The starting design is a 65-residue minibinder of three helices, set against a MYND-type domain-containing protein from Dikarya.

Target sequence: MTACASCAKEDVTLRCSACKHVSYCNAECQKKDWKSHKPICQLAQGKMPKFKETFVGADGHELLPDPDEWWKGLSETDSFIRLIDAYRLRVEDEYMFEGEAGGLYGGENPPVADFRRFLRLAEDRDAVPPWWNAQKRKECIQFSLTDKWANISYAVEKSDIREHYGNPFMPMNLREIGRKVHGYMPGEF

Starting binder: MGRISRQDRELLEILAAKARDGLLTHEEYRFLRRAAKRALKNANDEDREEIIEIFEEIDDNFLPR

Co-folded model of the target and the binder:
């Protein structure tokens, strides 16, 4: 049974001629759906779509994942990057809103012991992926010392995060990871 | 299926007003996540851009760095 991608009418027969992955009632329904379908169509044809902010998340990663299962659908490497960035943003938030000079501001360079403490707390609060173990903690720390983006020696701001991920909600997503780890949001009283 | 509902738009605007006035609580900020997710569920491209703009305003007024 094939449903129209635009209006959900059943038993439709007009297929997108370029990718053949979606069907429509008629050309009007197809035209209405094009902006939403275009990136999927390009991927099906082996092309790299140019993602605008309006299509972020539907094509690769959830814009607003469940905070309790933030790792769901992520690779191991992407999970490491999320933990590192949650840590980095939390260091910034605590510095800005609580006057705490931790992490890279606390005199340790690189702040390995501080990041390890963050990861151990994340383990204690069940804020790590189910495949996580002590070896993966070591790998994550090593990754955080060598990656060009997710490096604990460098500060990060909301605008950097929005640009890097192409997801305007990512600062909130990372802060929710930090809340799960610490039990509260920065500045929460 | 279609456009952001009037109720969802009004909810986001209320949260935005509270954020501009410095009155948004942490509980309301966390609630923003659910409100944004519901508003985005069936949003068209134009509504999605509007929702993102409202969200960024709230977030920048709540945690401005």
């Amino acid at each position: 049974m094939t449903a129209c991608a635009s209006c959900a009418k059943e038993d439709v027969t007009l297929r997108c001629s370029a990718c053949k992955h979606v069907s429509y009632c008629n050309a009007e329904c197809q035209k209405k759906d094009w902006k939403s379908h275009k990136p999927i169509c390009q991927l099906a044809q082996g092309k790299m779509p140019k993602f605008k902010e309006t299509f972020v998340g539907a094509d690769g990663h959830e814009l607003l994942p469940d905070p309790d299962e933030w790792w769901k659908g992520l690779s191991e490497t992407d999970s490491f990057i999320r933990l590192i960035d949650a840590y980095r943003l939390r260091v910034e938030d605590e510095y800005m809103f609580e006057g705490e000079a931790g992490g890279l501001y606390g005199g340790e360079n690189p702040p390995v012991a501080d990041f390890r403490r963050f990861l151990r707390l994340a383990e204690d609060r069940d804020a790590v992926p189910p495949w996580w173990n002590a070896q993966k903690r070591k790998e994550c720390i090593q990754f955080s010392l060598t990656d060009k983006w997710a490096n604990i020696s460098y500060a990060v701001e909301k605008s950097d995060i929005r640009e890097h991920y192409g997801n305007p909600f990512m600062p909130m997503n990372l802060r929710e990871i930090g809340r799960k780890v610490h039990g509260y949001m920065p500045g929460e009283f | 299926m279609g456009r952001i509902s009037r109720q969802d738009r009004e909810l986001l605007e209320i949260l935005a007003a509270k954020a501009r006035d410095g009155l948004l609580t942490h509980e309301e900020y966390r609630f923003l996540r659910r409100a944004a997710k519901r508003a985005l569920k069936n949003a068209n491209d134009e509504d999605r851009e509007e929702i993102i703009e409202i969200f960024e305003e709230i977030d920048d007024n709540f945690l401005p760095r």

The binder's second and third helices lay Tyr29, Leu32, Leu40, Ile52 and Phe55 on a nonpolar target patch formed by Pro168, Phe169, Met172 and Met185. Binder Arg33 hydrogen-bonds to the target's backbone and Asn173, while binder Asp59 and Asp60 face basic side chains. The tail reaches the target's Met96 and Phe97.

All structures and changes in binding described here are computed, not measured. Each variant edits the baseline, the best binder so far, and is compared with it.

## Variant 1

D45S+F55W weakens predicted binding and is set aside. Binder Asp45 has no steady contact, whereas Phe55 rests on the target's Phe169 and Met172. Tryptophan may be too bulky there, but the variant has no reliable pose to show it.

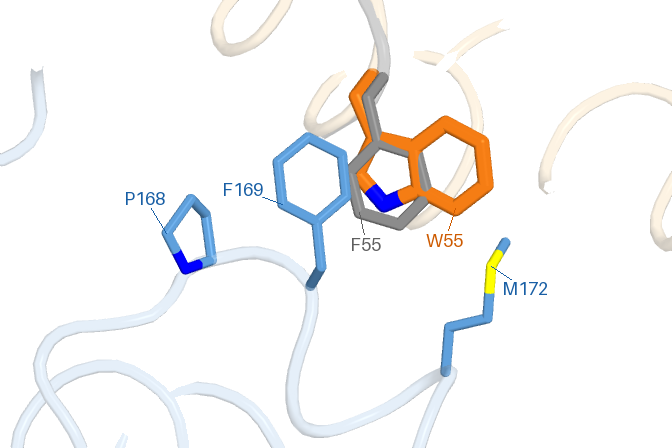
F55W, overlaid on the earlier pose, is shown near target Pro168, Phe169 and Met172, with the old side chain gray, the new one orange and target residues blue. The close-ups each come from a single predicted structure, whose polar contacts are dashed; the description keeps to bonds found in a majority of the models.

## Variant 2

R33S+A36R is disfavored by the calculation, and its placement is uncertain. Serine is probably too short to replace binder Arg33's hydrogen bonds to the target's Leu64 and Pro65 backbone and Asn173. The new arginine also brings charge where a small alanine grazed the target's Leu64 and Phe169.

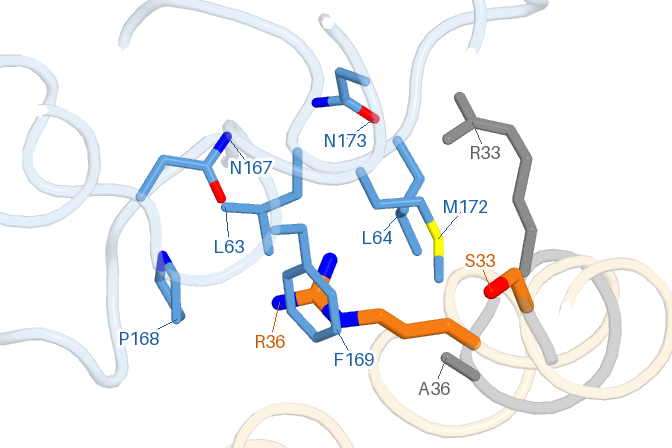
R33S+A36R, overlaid on the earlier pose, is shown with target Leu64, Phe169, Met172 and Asn173.

## Variant 3

With A35V+D59E, predicted affinity rises, and both edits enter the baseline. Binder Val35 gains a nonpolar contact with the target's Phe51, and the first helix picks up the target's His21, Ser36 and Ile40. Binder Glu59 keeps its salt bridge to target Arg175 but gives up those to Lys158 and Arg162, so the added packing may explain the gain.

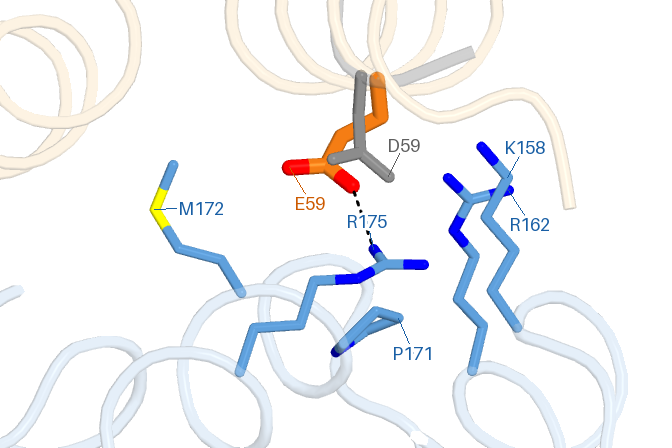
D59E is shown with target Lys158, Arg162 and Arg175, the old binder overlaid on the new pose.

## Variant 4

R33E+L40Y makes the modelled interface deteriorate sharply, leaving no dependable pose. Glutamate cannot donate the hydrogen bonds that binder Arg33 supplies. Tyrosine, meanwhile, may not fit where binder Leu40 meets the target's Phe169.

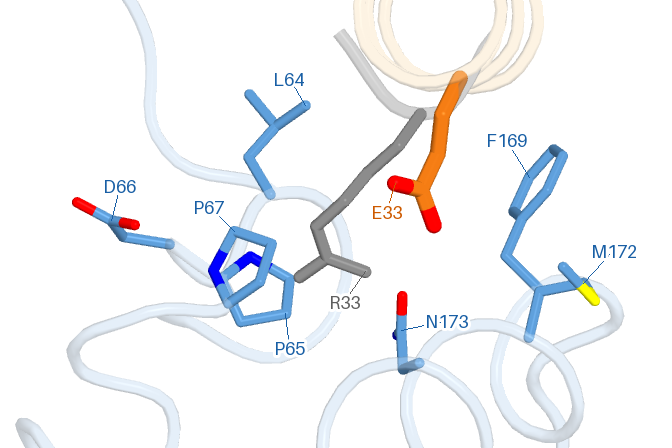
R33E is shown with target Leu64, Pro65, Pro67, Met172 and Asn173.

## Variant 5

Predicted binding is much weaker with F31M+R65E, which cannot be placed with confidence. In the baseline, binder Phe31 lies against the target's Leu43, Met48, Pro49 and Phe51, a surface that flexible methionine may fill less well. The other edit reverses the tail's charge near the target's acidic Glu92.

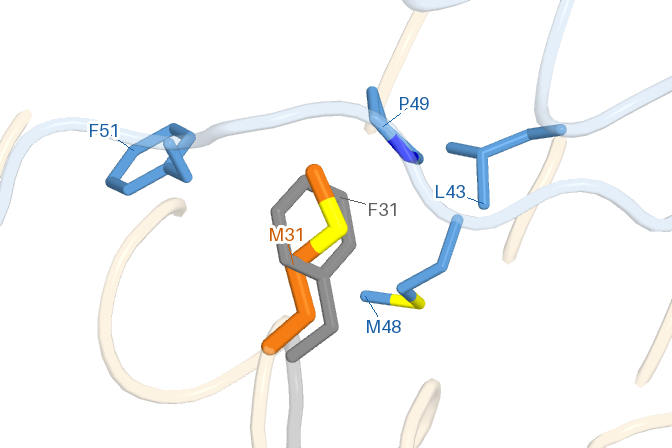
F31M is shown with target Leu43, Met48, Pro49 and Phe51.

## Variant 6

The modelled interaction gets weaker with R30A+I52E. Binder Ala30 forfeits the arginine's salt bridge to target Glu176. Binder Glu52 still touches the target's Pro168 and Phe169, but a carboxylate on that nonpolar surface probably pays for shedding water.

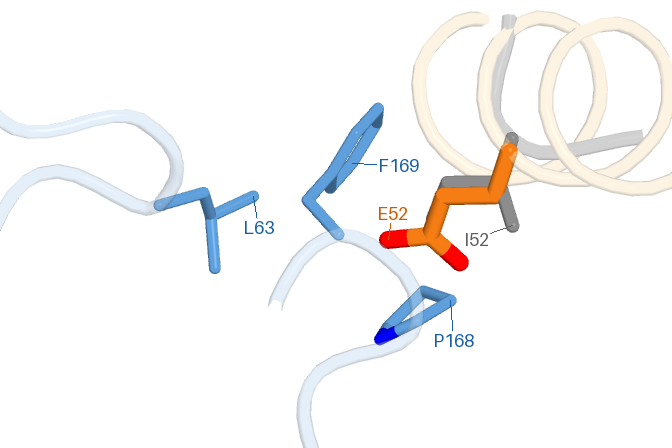
I52E is shown with target Leu63, Pro168 and Phe169.

## Variant 7

E28N+L63F is favored by the calculation and becomes the baseline. Binder Phe63 keeps the leucine's contacts with target Phe97, Arg175 and the Lys158 backbone, perhaps covering them better with its ring. Binder Asn28 removes a charge beside the target's Leu43. Salt bridges also form from binder Arg30 and Glu56 to target Glu188 and Arg162, respectively, so the credit cannot be assigned.

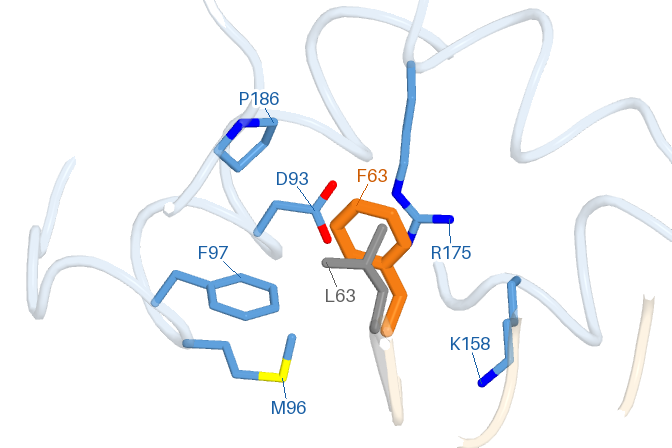
L63F is shown with target Met96, Phe97, Lys158 and Arg175.

## Variant 8

With L40R+F55Q, predicted affinity falls steeply and no convincing pose emerges. Binder Leu40 and Phe55 both cover the target's Phe169. Making them polar together presumably strips that ring of much of its hydrophobic cover.

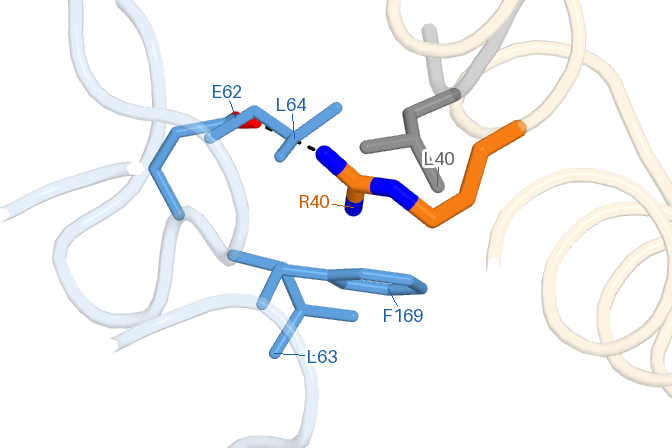
L40R is shown with target Glu62, Leu63, Leu64 and Phe169.

## Variant 9

L11E+I52R leaves predicted binding far weaker. Of the leucine's target partners, Ile40, Leu43 and Phe51, binder Glu11 keeps only Leu43. Binder Arg52 holds the target's Pro168 but loses Phe169. Two separate nonpolar patches thus receive a charge, a likely source of the penalty.

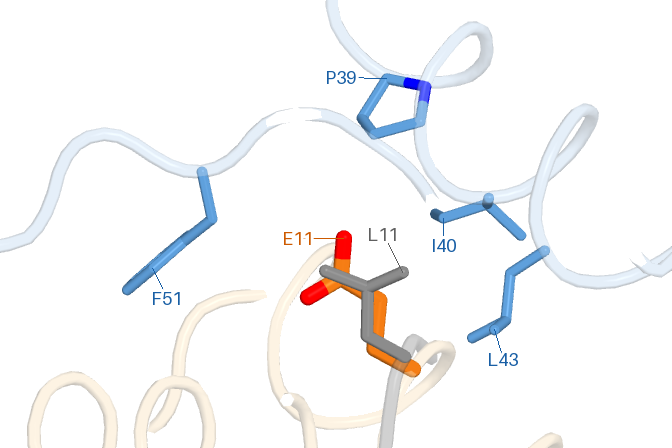
L11E is shown with target Pro39, Ile40, Leu43 and Phe51.

## Variant 10

R48F+E59K is strongly disfavored by the calculation, and its pose is unresolved. The edits remove two salt bridges, from binder Arg48 to target Asp59 and from binder Glu59 to target Arg175. The new lysine would also face the target's Lys158, Arg162 and Arg175, which should repel it.

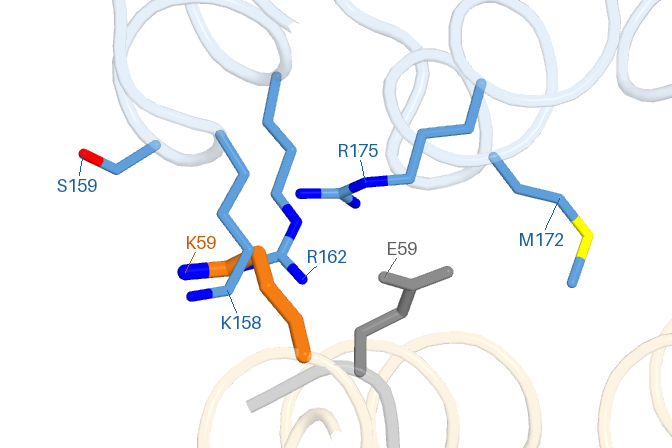
E59K, overlaid on the earlier pose, is shown with target Lys158, Arg162 and Arg175.

## Variant 11

D8N+E10L leaves predicted affinity essentially unchanged, and the baseline stays. Binder residue 8 only brushes the target's Phe51 in either form, and residue 10 meets target Ile40 as either glutamate or leucine. Greater hydrophobicity seems to bring little without new contacts.

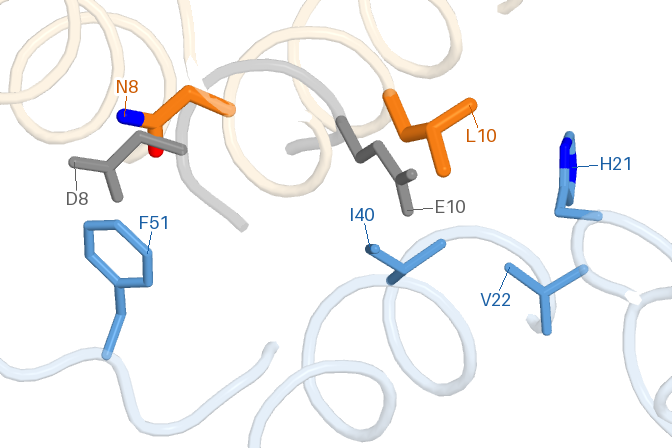
D8N+E10L is shown with target His21, Val22, Ile40 and Phe51.

## Variant 12

The modelled interface deteriorates with F31W+R34K, and the binder shifts. Binder Trp31 touches the target's Leu43 and Ala44 but leaves Met48, Pro49 and Phe51, suggesting a poorer fit for the larger ring. Binder Lys34 lies on target Met48, without the arginine's hydrogen bond to the Phe51 backbone or salt bridge to Glu53.

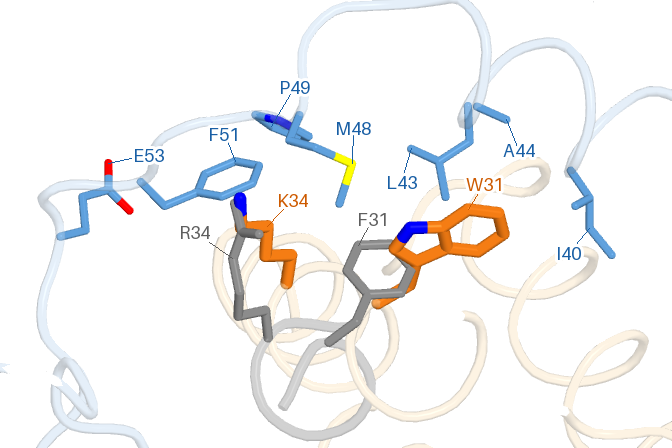
F31W+R34K is shown with target Leu43, Ala44, Met48, Pro49, Phe51 and Glu53.

## Variant 13

I52P+F63V lowers predicted affinity. Binder Val63 loses the target's Phe97, Arg175 and Lys158 and only skims Met185 and Pro186, apparently too short for the site. Binder Pro52 retains target Pro168 and Phe169, although proline may strain the third helix.

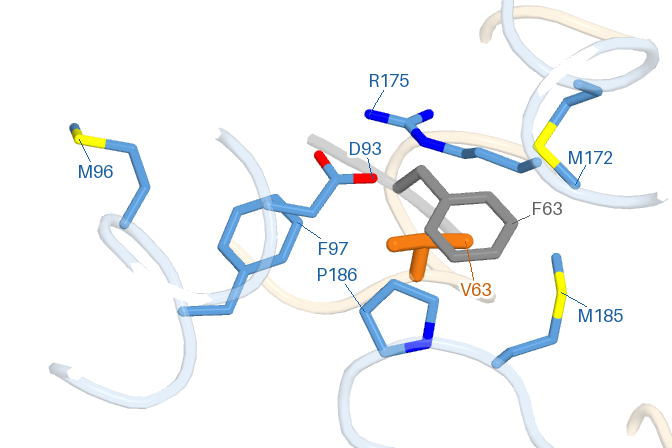
F63V is shown with target Phe97, Arg175, Met185 and Pro186.

## Variant 14

With D8Y+Y29I, the modelled interaction gets much weaker. Binder Tyr29 spans the target's Met172 and Met185, whereas isoleucine hardly reaches Met172, and binder Leu32 loses that methionine too. Binder Tyr8 finds the target's Phe55, but this apparently does not make up for the lost packing.

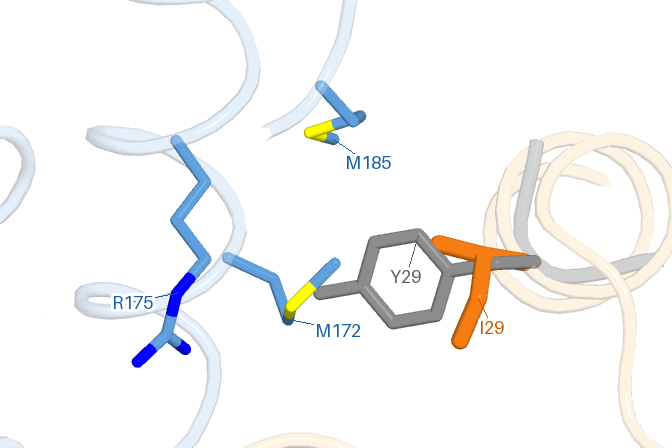
Y29I is shown with target Met172, Arg175 and Met185.

## Variant 15

Predicted binding is weaker for R33G+R34L. Binder Gly33 makes only glancing contact with the target's Leu64 and Met172, and the arginine's hydrogen bonds are gone. Binder Leu34 still rests on target Phe51 but cannot bond to its backbone or pair with Glu53. Both arginines seem useful for combining packing with polar contacts.

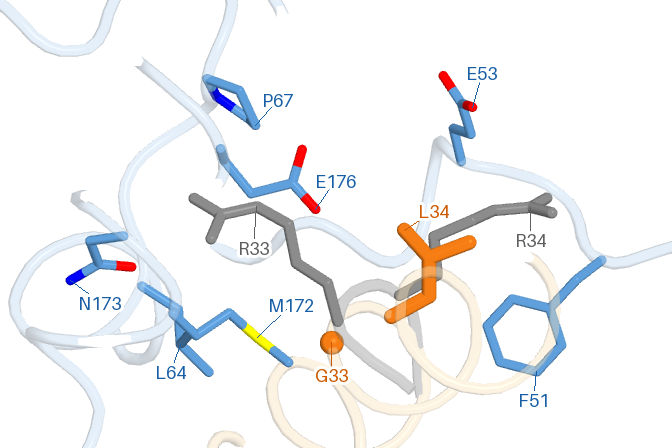
R33G+R34L is shown with target Phe51, Glu53, Leu64, Pro67, Met172 and Asn173.

## Variant 16

The modelled interface improves with L11Y+K41R, which is carried forward. Binder Tyr11 keeps the target's Ile40, Leu43 and Phe51 and adds Pro39 and Pro49. Binder Arg41 trades contact with target Phe55 for packing and a backbone hydrogen bond at Thr54. Together these plausibly outweigh the contacts that binder Gln7 loses.

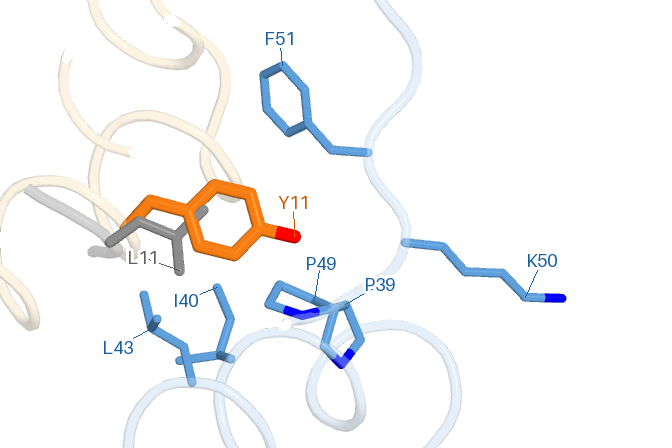
L11Y is shown with target Pro39, Ile40, Leu43, Pro49 and Phe51.

## Variant 17

With A36V+R48E, predicted binding is about the same, and neither edit is kept. Binder Val36 sits more closely on the target's Leu64 and Phe169 than alanine does. Binder residue 48, by now without its salt bridge, only grazes target Leu63 with either charge. The contacts do not explain why the extra packing brings no gain.

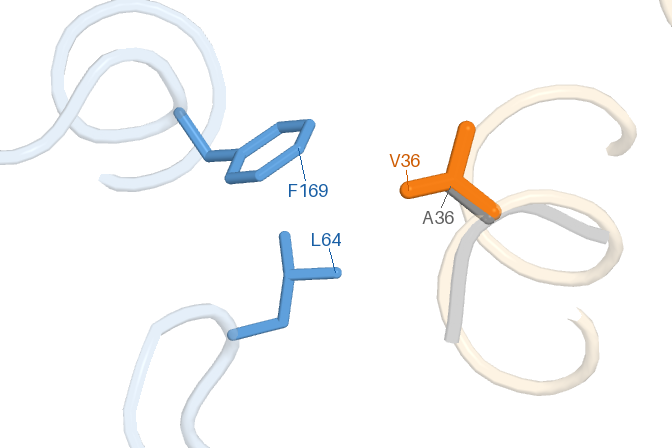
A36V is shown with target Leu64 and Phe169.

## The resulting design

The best design is variant 16, carrying L11Y+E28N+A35V+K41R+D59E+L63F. Its predicted binding is far stronger than the starting design's, and its interface is modelled with confidence.

Final binder: MGRISRQDREYLEILAAKARDGLLTHENYRFLRRVAKRALRNANDEDREEIIEIFEEIEDNFFPR

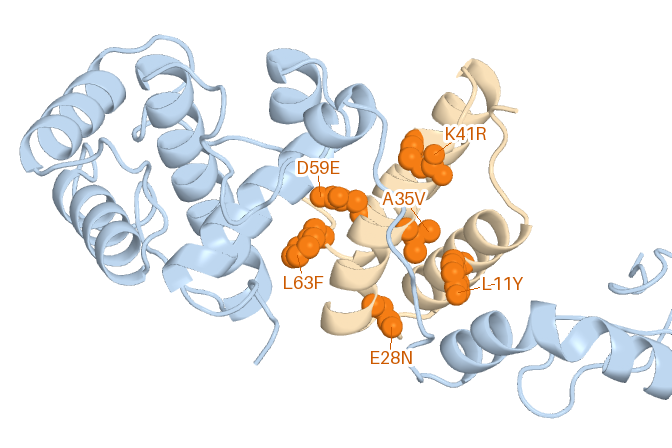
The final complex is shown with the target pale blue, the binder pale orange and the side chains that differ from the start as orange spheres.

## What this target wants

Because the edits come in pairs, preferences at single positions are inferences. The predictions favor covering two nonpolar regions of the target. One, around Pro168, Phe169, Met172 and Met185, takes the binder's Tyr29, Leu32, Leu40, Ile52 and Phe55. The other, from Pro39 to Phe51, takes binder Tyr11, Ile14, Phe31 and Val35. In the tail, binder Phe63 suits the target's Phe97 and Arg175.

Around this packing, the predictions favor binder arginines at 33, 34 and 41, which hydrogen-bond to the target's backbone, and at 30 and 65, which pair with its glutamates. Acidic binder residues at 56, 59 and 60 complement the target's Lys158, Arg162 and Arg175.

The calculation argues against charges at binder positions 11, 40 and 52, a positive charge at 59, shorter side chains at 29, 33 and 63, and tryptophan in place of Phe31 or Phe55. Added bulk appears most useful where it extends existing contacts without displacing them.